# Exploring a minibinder against a DUF3168 protein

Our target was a DUF3168 domain-containing protein from Kordiimonas sp.

Target sequence: MTALVCHKVQEALYAHLTNDSTLMALLAGIYDEVPTGSALPYLTFGETRADGMALKDRDCSQISFDIMLWSEDHGQMEVKELMAEVERVMKSFTPDVLDISFGTLTFVGANIVRQITPERMLYRGRLSYRIKAYEDAVAL

Starting minibinder: DDEFSFEFDEEAFAKLSPEEMVASVERQYAEFAAEGHSEDDQRFFLSFLLIQLKDHLEKKARQ

Structure prediction before any mutation:
């Protein structure tokens, strides 16, 4: 049950992000698995986790997920711009999943890591979020 | 291994009054600036704080 909610949340994330034309104009792509030779910059999804919690009148899960941005620019300007645009878009994220009610999305934090390979230097931005999911009482 | 990172307690922020929200943003920015971050990192952090402030003030205005 929690694995299904995580999958549905990721599907909703993809649809929400791709629907913003300003963000999409900045990205070469959005991927779950990055195809070989994909152009930068691009966005990927990190692990989506569900932690169960009990409330007085219904079951609740906290869904945690990361959005990653990848850039091969001359510093952190591009990845920072992308991260700010993603956060702007995420302020209106409200997934619509059958038999699931969602709370307000919570921004948790951000980081940027430099990744060095023999061929190139990449920046990875990570935005971390949480959202509560409430299962309807009769769902199985 | 992070070049740059920050966290934000949005749940606590959402409980503040509008006046307290502005004060919280000013305090968090001043503290971040005092920690020796580059000007680019400071502007980036401020942009996130302002996104939060705008969003939450709009939510409170809707009652």
């Amino acid at each position: 049950m929690t694995a299904l909610v995580c999958h549905k949340v990721q599907e909703a994330l993809y649809a929400h992000l791709t629907n913003d034309s300003t963000l999409m104009a900045l990205l070469a792509g959005i991927y779950d698995e990055v195809p070989t030779g994909s152009a930068l910059p691009y966005l990927t999804f990190g692990e989506t986790r569900a932690d169960g919690m009990a409330l007085k009148d219904r079951d609740c899960s906290q869904i945690s997920f990361d959005i990653m941005l990848w850039s091969e620019d001359h510093g952190q300007m591009e990845v920072k711009e992308l991260m700010a645009e993603v956060e702007r878009v995420m302020k209106s994220f409200t997934p619509d999943v059958l038999d699931i009610s969602f709370g307000t999305l919570t921004f948790v934090g951000a980081n940027i890591v430099r990744q060095i390979t023999p061929e190139r230097m990449l920046y990875r931005g990570r935005l971390s979020y949480r959202i509560k999911a409430y299962e309807d009482a009769v769902a199985l | 291994d992070d070049e740059f990172s920050f966290e934000f307690d949005e749940e606590a922020f959402a409980k503040l009054s509008p006046e307290e929200m502005v004060a919280s943003v000013e305090r968090q920015y001043a503290e971040f600036a005092a920690e020796g971050h580059s000007e680019d990192d400071q502007r980036f952090f401020l942009s996130f704080l302002l996104i939060q402030l705008k969003d939450h003030l709009e939510k409170k205005a809707r009652q």

Every structure and binding effect you will meet here was predicted by computation, and none was measured.

## 1. E31D

We began with E31D, in the binder's second helix, where the glutamate had no lasting contact with the target. Our model suggested that the mutation did not affect recognition. Aspartate made no steady contact either, which probably explains the indifference, and we kept E31.

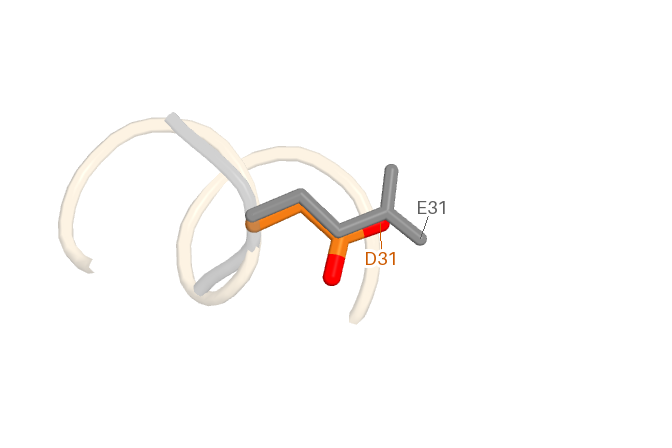
E31D is shown with no target residue near enough to draw; close-ups use gray for the old side chain, orange for the new and blue for the target. Each close-up shows one of several predicted models, with close polar atoms joined by dashes; some don't hold up in repeat predictions, and the text doesn't count them.

## 2. F44H

In the binder's third helix, F44 rested against K80 and M83 of a target helix. The F44H mutation severely compromised predicted affinity. No reliable bound arrangement emerged, so we can only infer that the smaller, more polar ring was a poor partner for methionine and the hydrocarbon stem of lysine. F44 stayed.

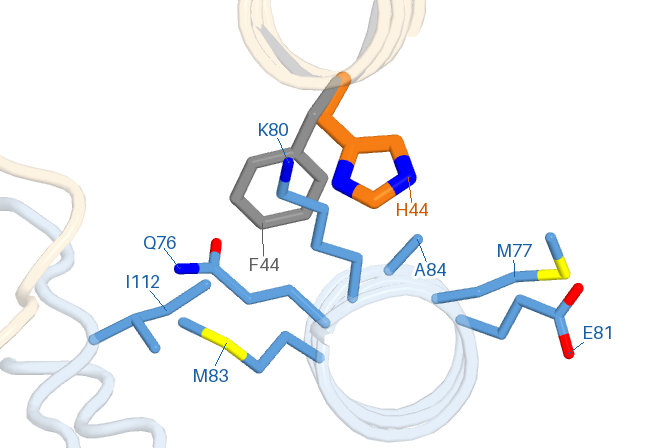
F44H is overlaid on the earlier design's pose, among target residues including K80, M83 and A84.

## 3. S5V

S5, on the binder's strand, lay against the target's N111. Versus the best design so far, S5V was predicted to bind worse. Valine still touched N111, so the contacts offered no clear explanation, though a polar neighbour may prefer serine. We kept S5.

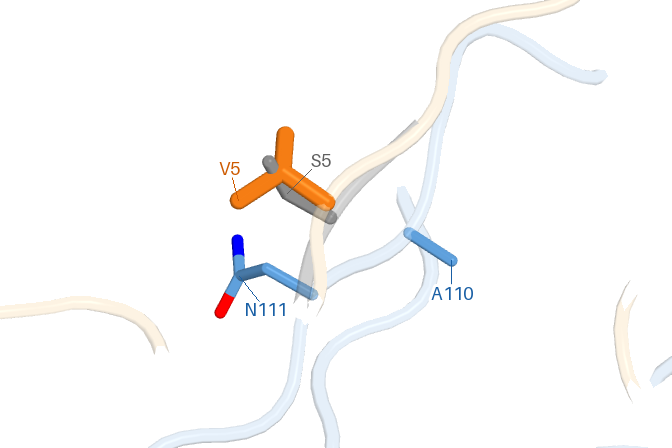
S5V appears beside target residues A110 and N111.

## 4. I51V

Back in the third helix, I51 leaned on the target's E87 and K91. We evaluated I51V, which hurt modelled binding. Valine only grazed K91, and the binder's F48 lost touch with target residues M83, A84 and L127. Removing a single carbon apparently loosened the surrounding packing, so I51 remained.

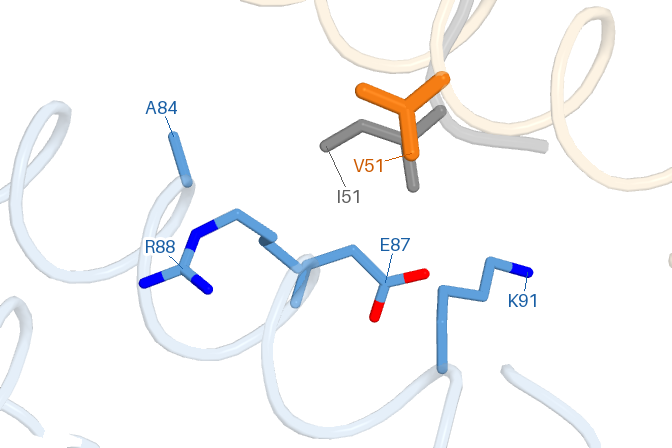
I51V appears with target residues A84, E87, R88 and K91.

## 5. F4L

The binder's F4 sat against the target's I112, and their backbones were hydrogen-bonded, strand to strand. F4L seemed to enhance predicted affinity greatly. Leucine kept both interactions, while the binder's S5 slipped off the target's N111. Those contacts don't explain the gain, but a flexible aliphatic chain may fit beside I112 more comfortably than a ring. This became the best design so far, and we carried L4 forward.

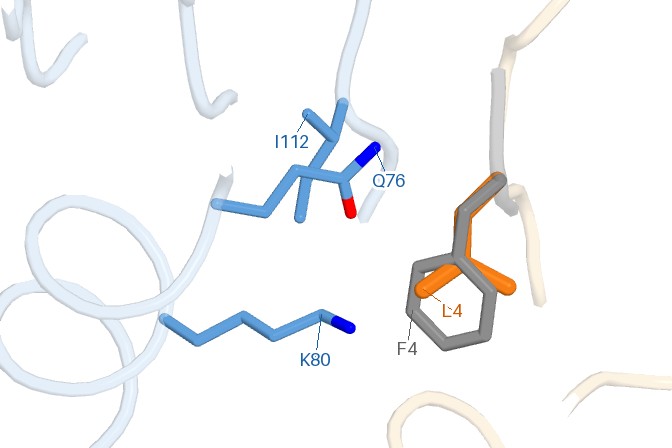
F4L appears with target residues Q76, K80 and I112.

## 6. D40S

D40, in the third helix, only brushed the target's K80. The D40S variant was computed to leave the binder about as able to bind. Serine formed a hydrogen bond to K80, perhaps worth little where water competes for the same groups. We stayed with D40.

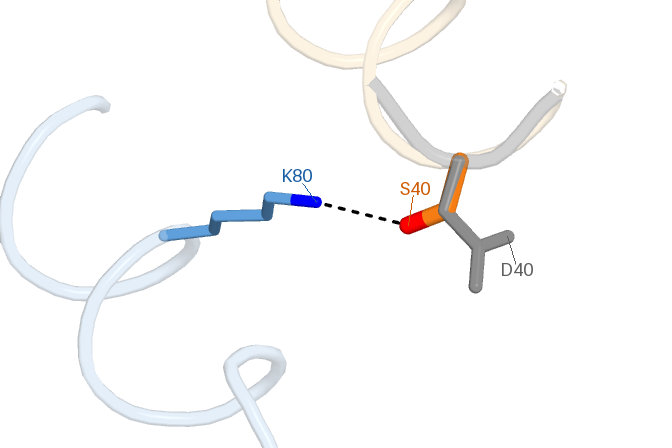
D40S appears beside the target's K80.

## 7. E10D

E10, in the binder's first helix, formed a salt bridge with the target's K91, touched T106 and hydrogen-bonded to the backbone of F107. Our model suggested that E10D made little difference to recognition. The shorter aspartate kept only the T106 contact. Elsewhere, the binder's D55 lost its salt bridge to K91, and its Q52 settled against F107. Either those polar links mattered little or the new packing compensated. We retained E10.

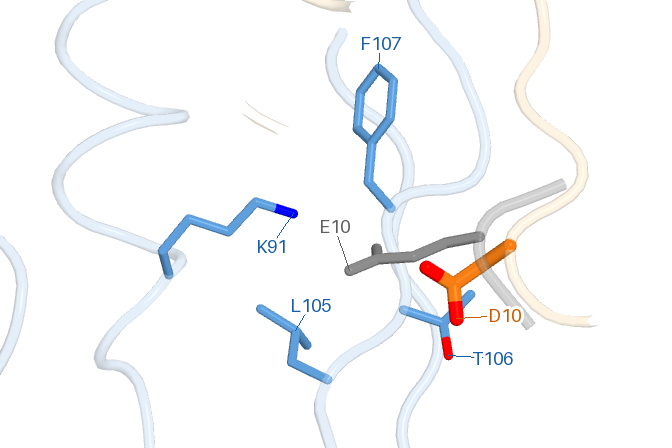
E10D appears with target residues K91, L105, T106 and F107.

## 8. F44I

We returned to F44 and its contacts with the target's K80 and M83. The F44I mutation sharply compromised computed affinity, and the model could not place the binder with confidence. Isoleucine is nonpolar and histidine is aromatic, yet neither sufficed, suggesting that this spot needs a broad, nonpolar ring. F44 stayed.

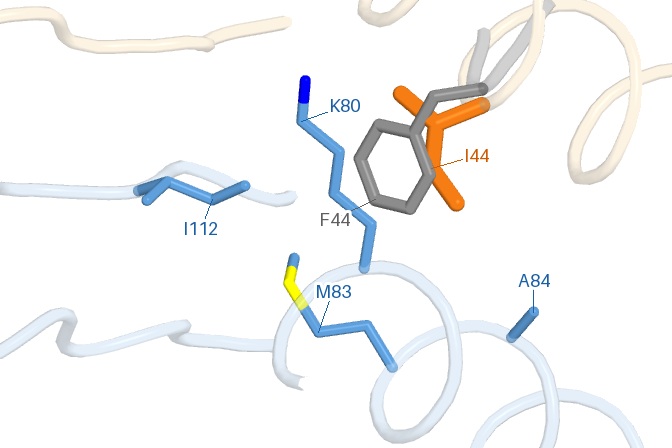
F44I appears with target residues K80, M83, A84 and I112.

## 9. D55V

D55, further along the third helix, both touched the target's K91 and paired with its charge. Versus the best design so far, D55V was predicted to bind about equally well. Valine kept the packing without the salt bridge, so that charge pair was probably dispensable. We did not adopt the mutation.

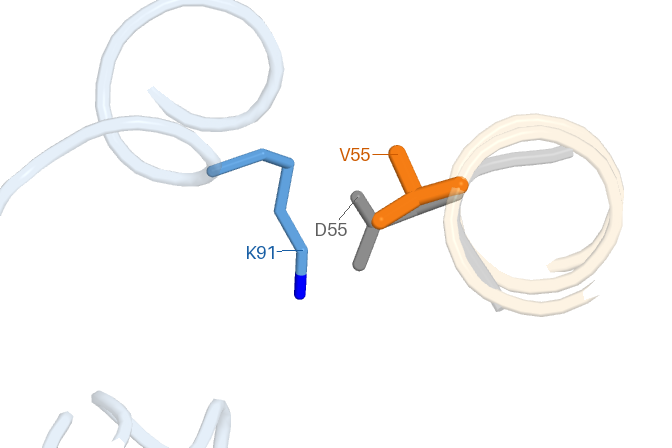
D55V appears beside the target's K91.

## 10. E10Y

Next came E10Y, replacing the glutamate that reached the target's K91, T106 and F107. When we evaluated it, the mutation badly hurt predicted binding, leaving no trustworthy complex to inspect. Aspartate had been tolerated without the salt bridge, so losing that bond is unlikely to be the whole story. Tyrosine may have been too bulky, or the negative charge may have mattered more generally. We kept E10.

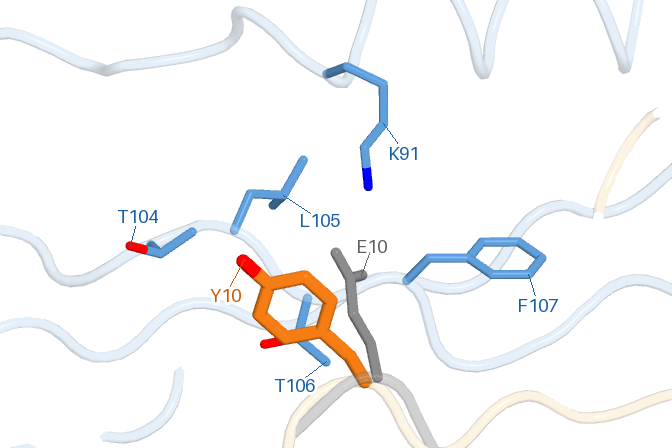
E10Y is overlaid on the earlier design's pose, near target residues including K91, T106 and F107.

## 11. F48I

F48, in the third helix, spread across the target's M83, A84, E87, F107 and L127. F48I seemed to enhance modelled affinity. Isoleucine gave up M83 and L127 but held the rest. Meanwhile, the binder's I51 gained contact with A84 and R88, and its E11 formed a salt bridge with the target's R130. The smaller side chain plausibly let the binder settle into a better fit. We carried I48 forward alongside L4.

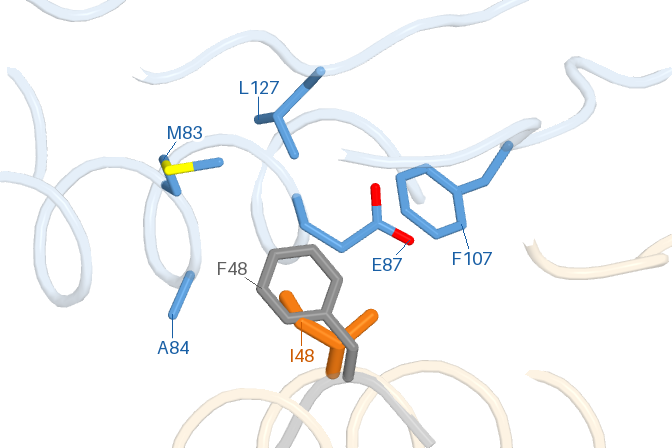
F48I appears with target residues M83, A84, E87, F107 and L127.

## 12. Q52M

One helical turn along, Q52 hydrogen-bonded to the target's E87 and K91. The Q52M variant was predicted to leave the binder roughly as able to bind. Methionine lay against the target's F107 instead, and the binder's D55 lost its salt bridge to K91. Nonpolar packing may have offset the missing polar bonds. Q52 remained.

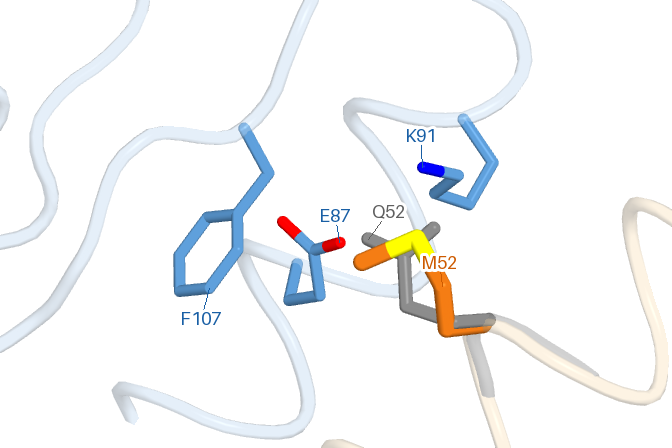
Q52M appears with target residues E87, K91 and F107.

## 13. L4M

We then revisited the binder's L4, with its packing and backbone bond to the target's I112. Our model suggested that L4M left recognition essentially unchanged. Methionine preserved both, added a backbone hydrogen bond to the target's N111, and restored the binder's S5 contact there. Those extras brought no evident benefit, consistent with either aliphatic chain suiting the site. We kept leucine.

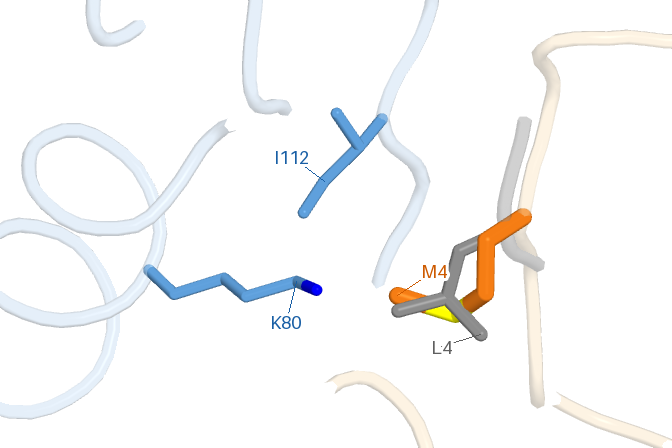
L4M appears with target residues K80 and I112.

## 14. E11G

E11, in the first helix, now held a salt bridge with the target's R130. The E11G mutation spared predicted affinity. Glycine lost the bridge and merely skimmed the target's T106, so that bridge probably wasn't the main reason F48I had helped. E11 stayed.

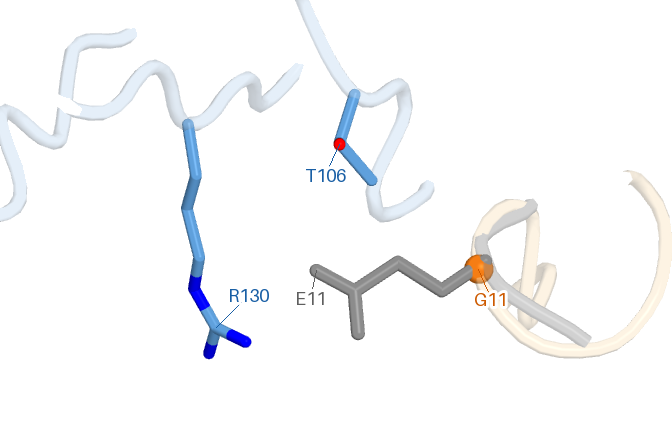
E11G appears with target residues T106 and R130.

## 15. I51Y

By this point, the binder's I51 nestled against the target's A84, E87, R88 and K91. Versus the best design so far, I51Y was predicted to bind far worse. Tyrosine touched R88 and K91 but lost A84 and E87. Together with the valine result, this suggested a close requirement on size and shape, and we retained isoleucine.

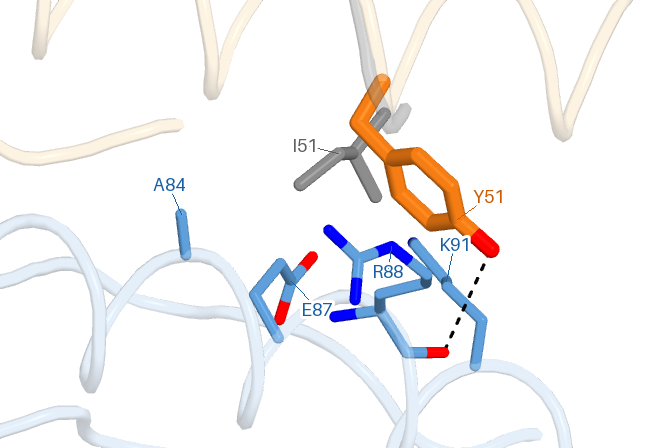
I51Y appears with target residues A84, E87, R88 and K91.

## 16. E7L

E7, on the binder's strand, made only glancing contact with the target's V108 and G109. We evaluated E7L, which neither helped nor hurt computed binding. Leucine was just as loosely engaged, presumably finding little to bury itself against. We kept E7.

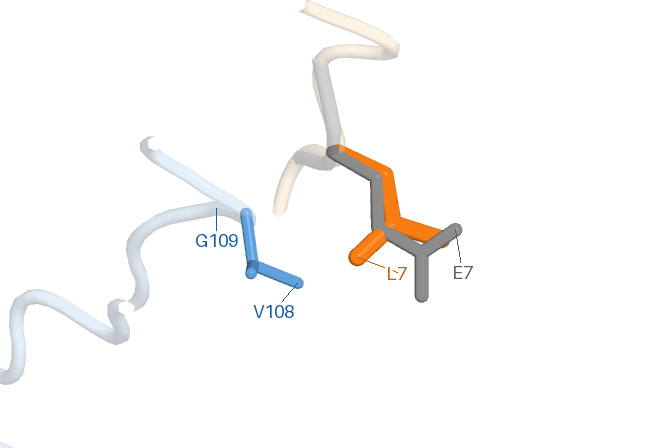
E7L appears beside target residues V108 and G109.

## What the predictions favored

The best design overall was F4L+F48I, with a confidently modelled interface and far better predicted binding than the start.

Final minibinder: DDELSFEFDEEAFAKLSPEEMVASVERQYAEFAAEGHSEDDQRFFLSILLIQLKDHLEKKARQ

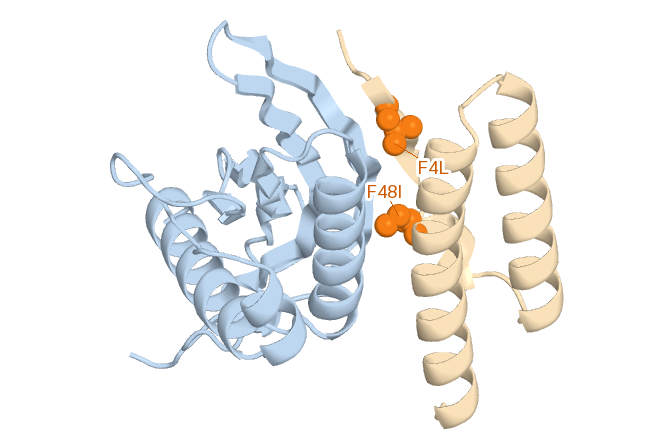
The whole final complex shows the target in pale blue, the binder in pale orange and the mutated side chains as orange spheres.

So what did this target want? The predictions favored a binder that paired a strand with the target's V108 to I112 stretch and laid a helix across its K80 to K91 face. On the binder's strand, position 4 did best with leucine or methionine beside I112, and position 5 preferred serine to valine. F6 and F8 supplied backbone bonds and packed against the target's F107, although neither was varied.

On the binder's helix, the predictions favored phenylalanine at 44 against K80 and M83, isoleucine at 48 against A84, E87 and F107, and isoleucine at 51 against A84, E87, R88 and K91. Binder position 10 accepted either acidic residue, while the polar side-chain bonds from 11, 52 and 55 were individually expendable. The choices to avoid were histidine or isoleucine at 44, valine or tyrosine at 51, and tyrosine at 10. Across these designs, well-fitted nonpolar side chains appeared to matter more than extra hydrogen bonds or salt bridges.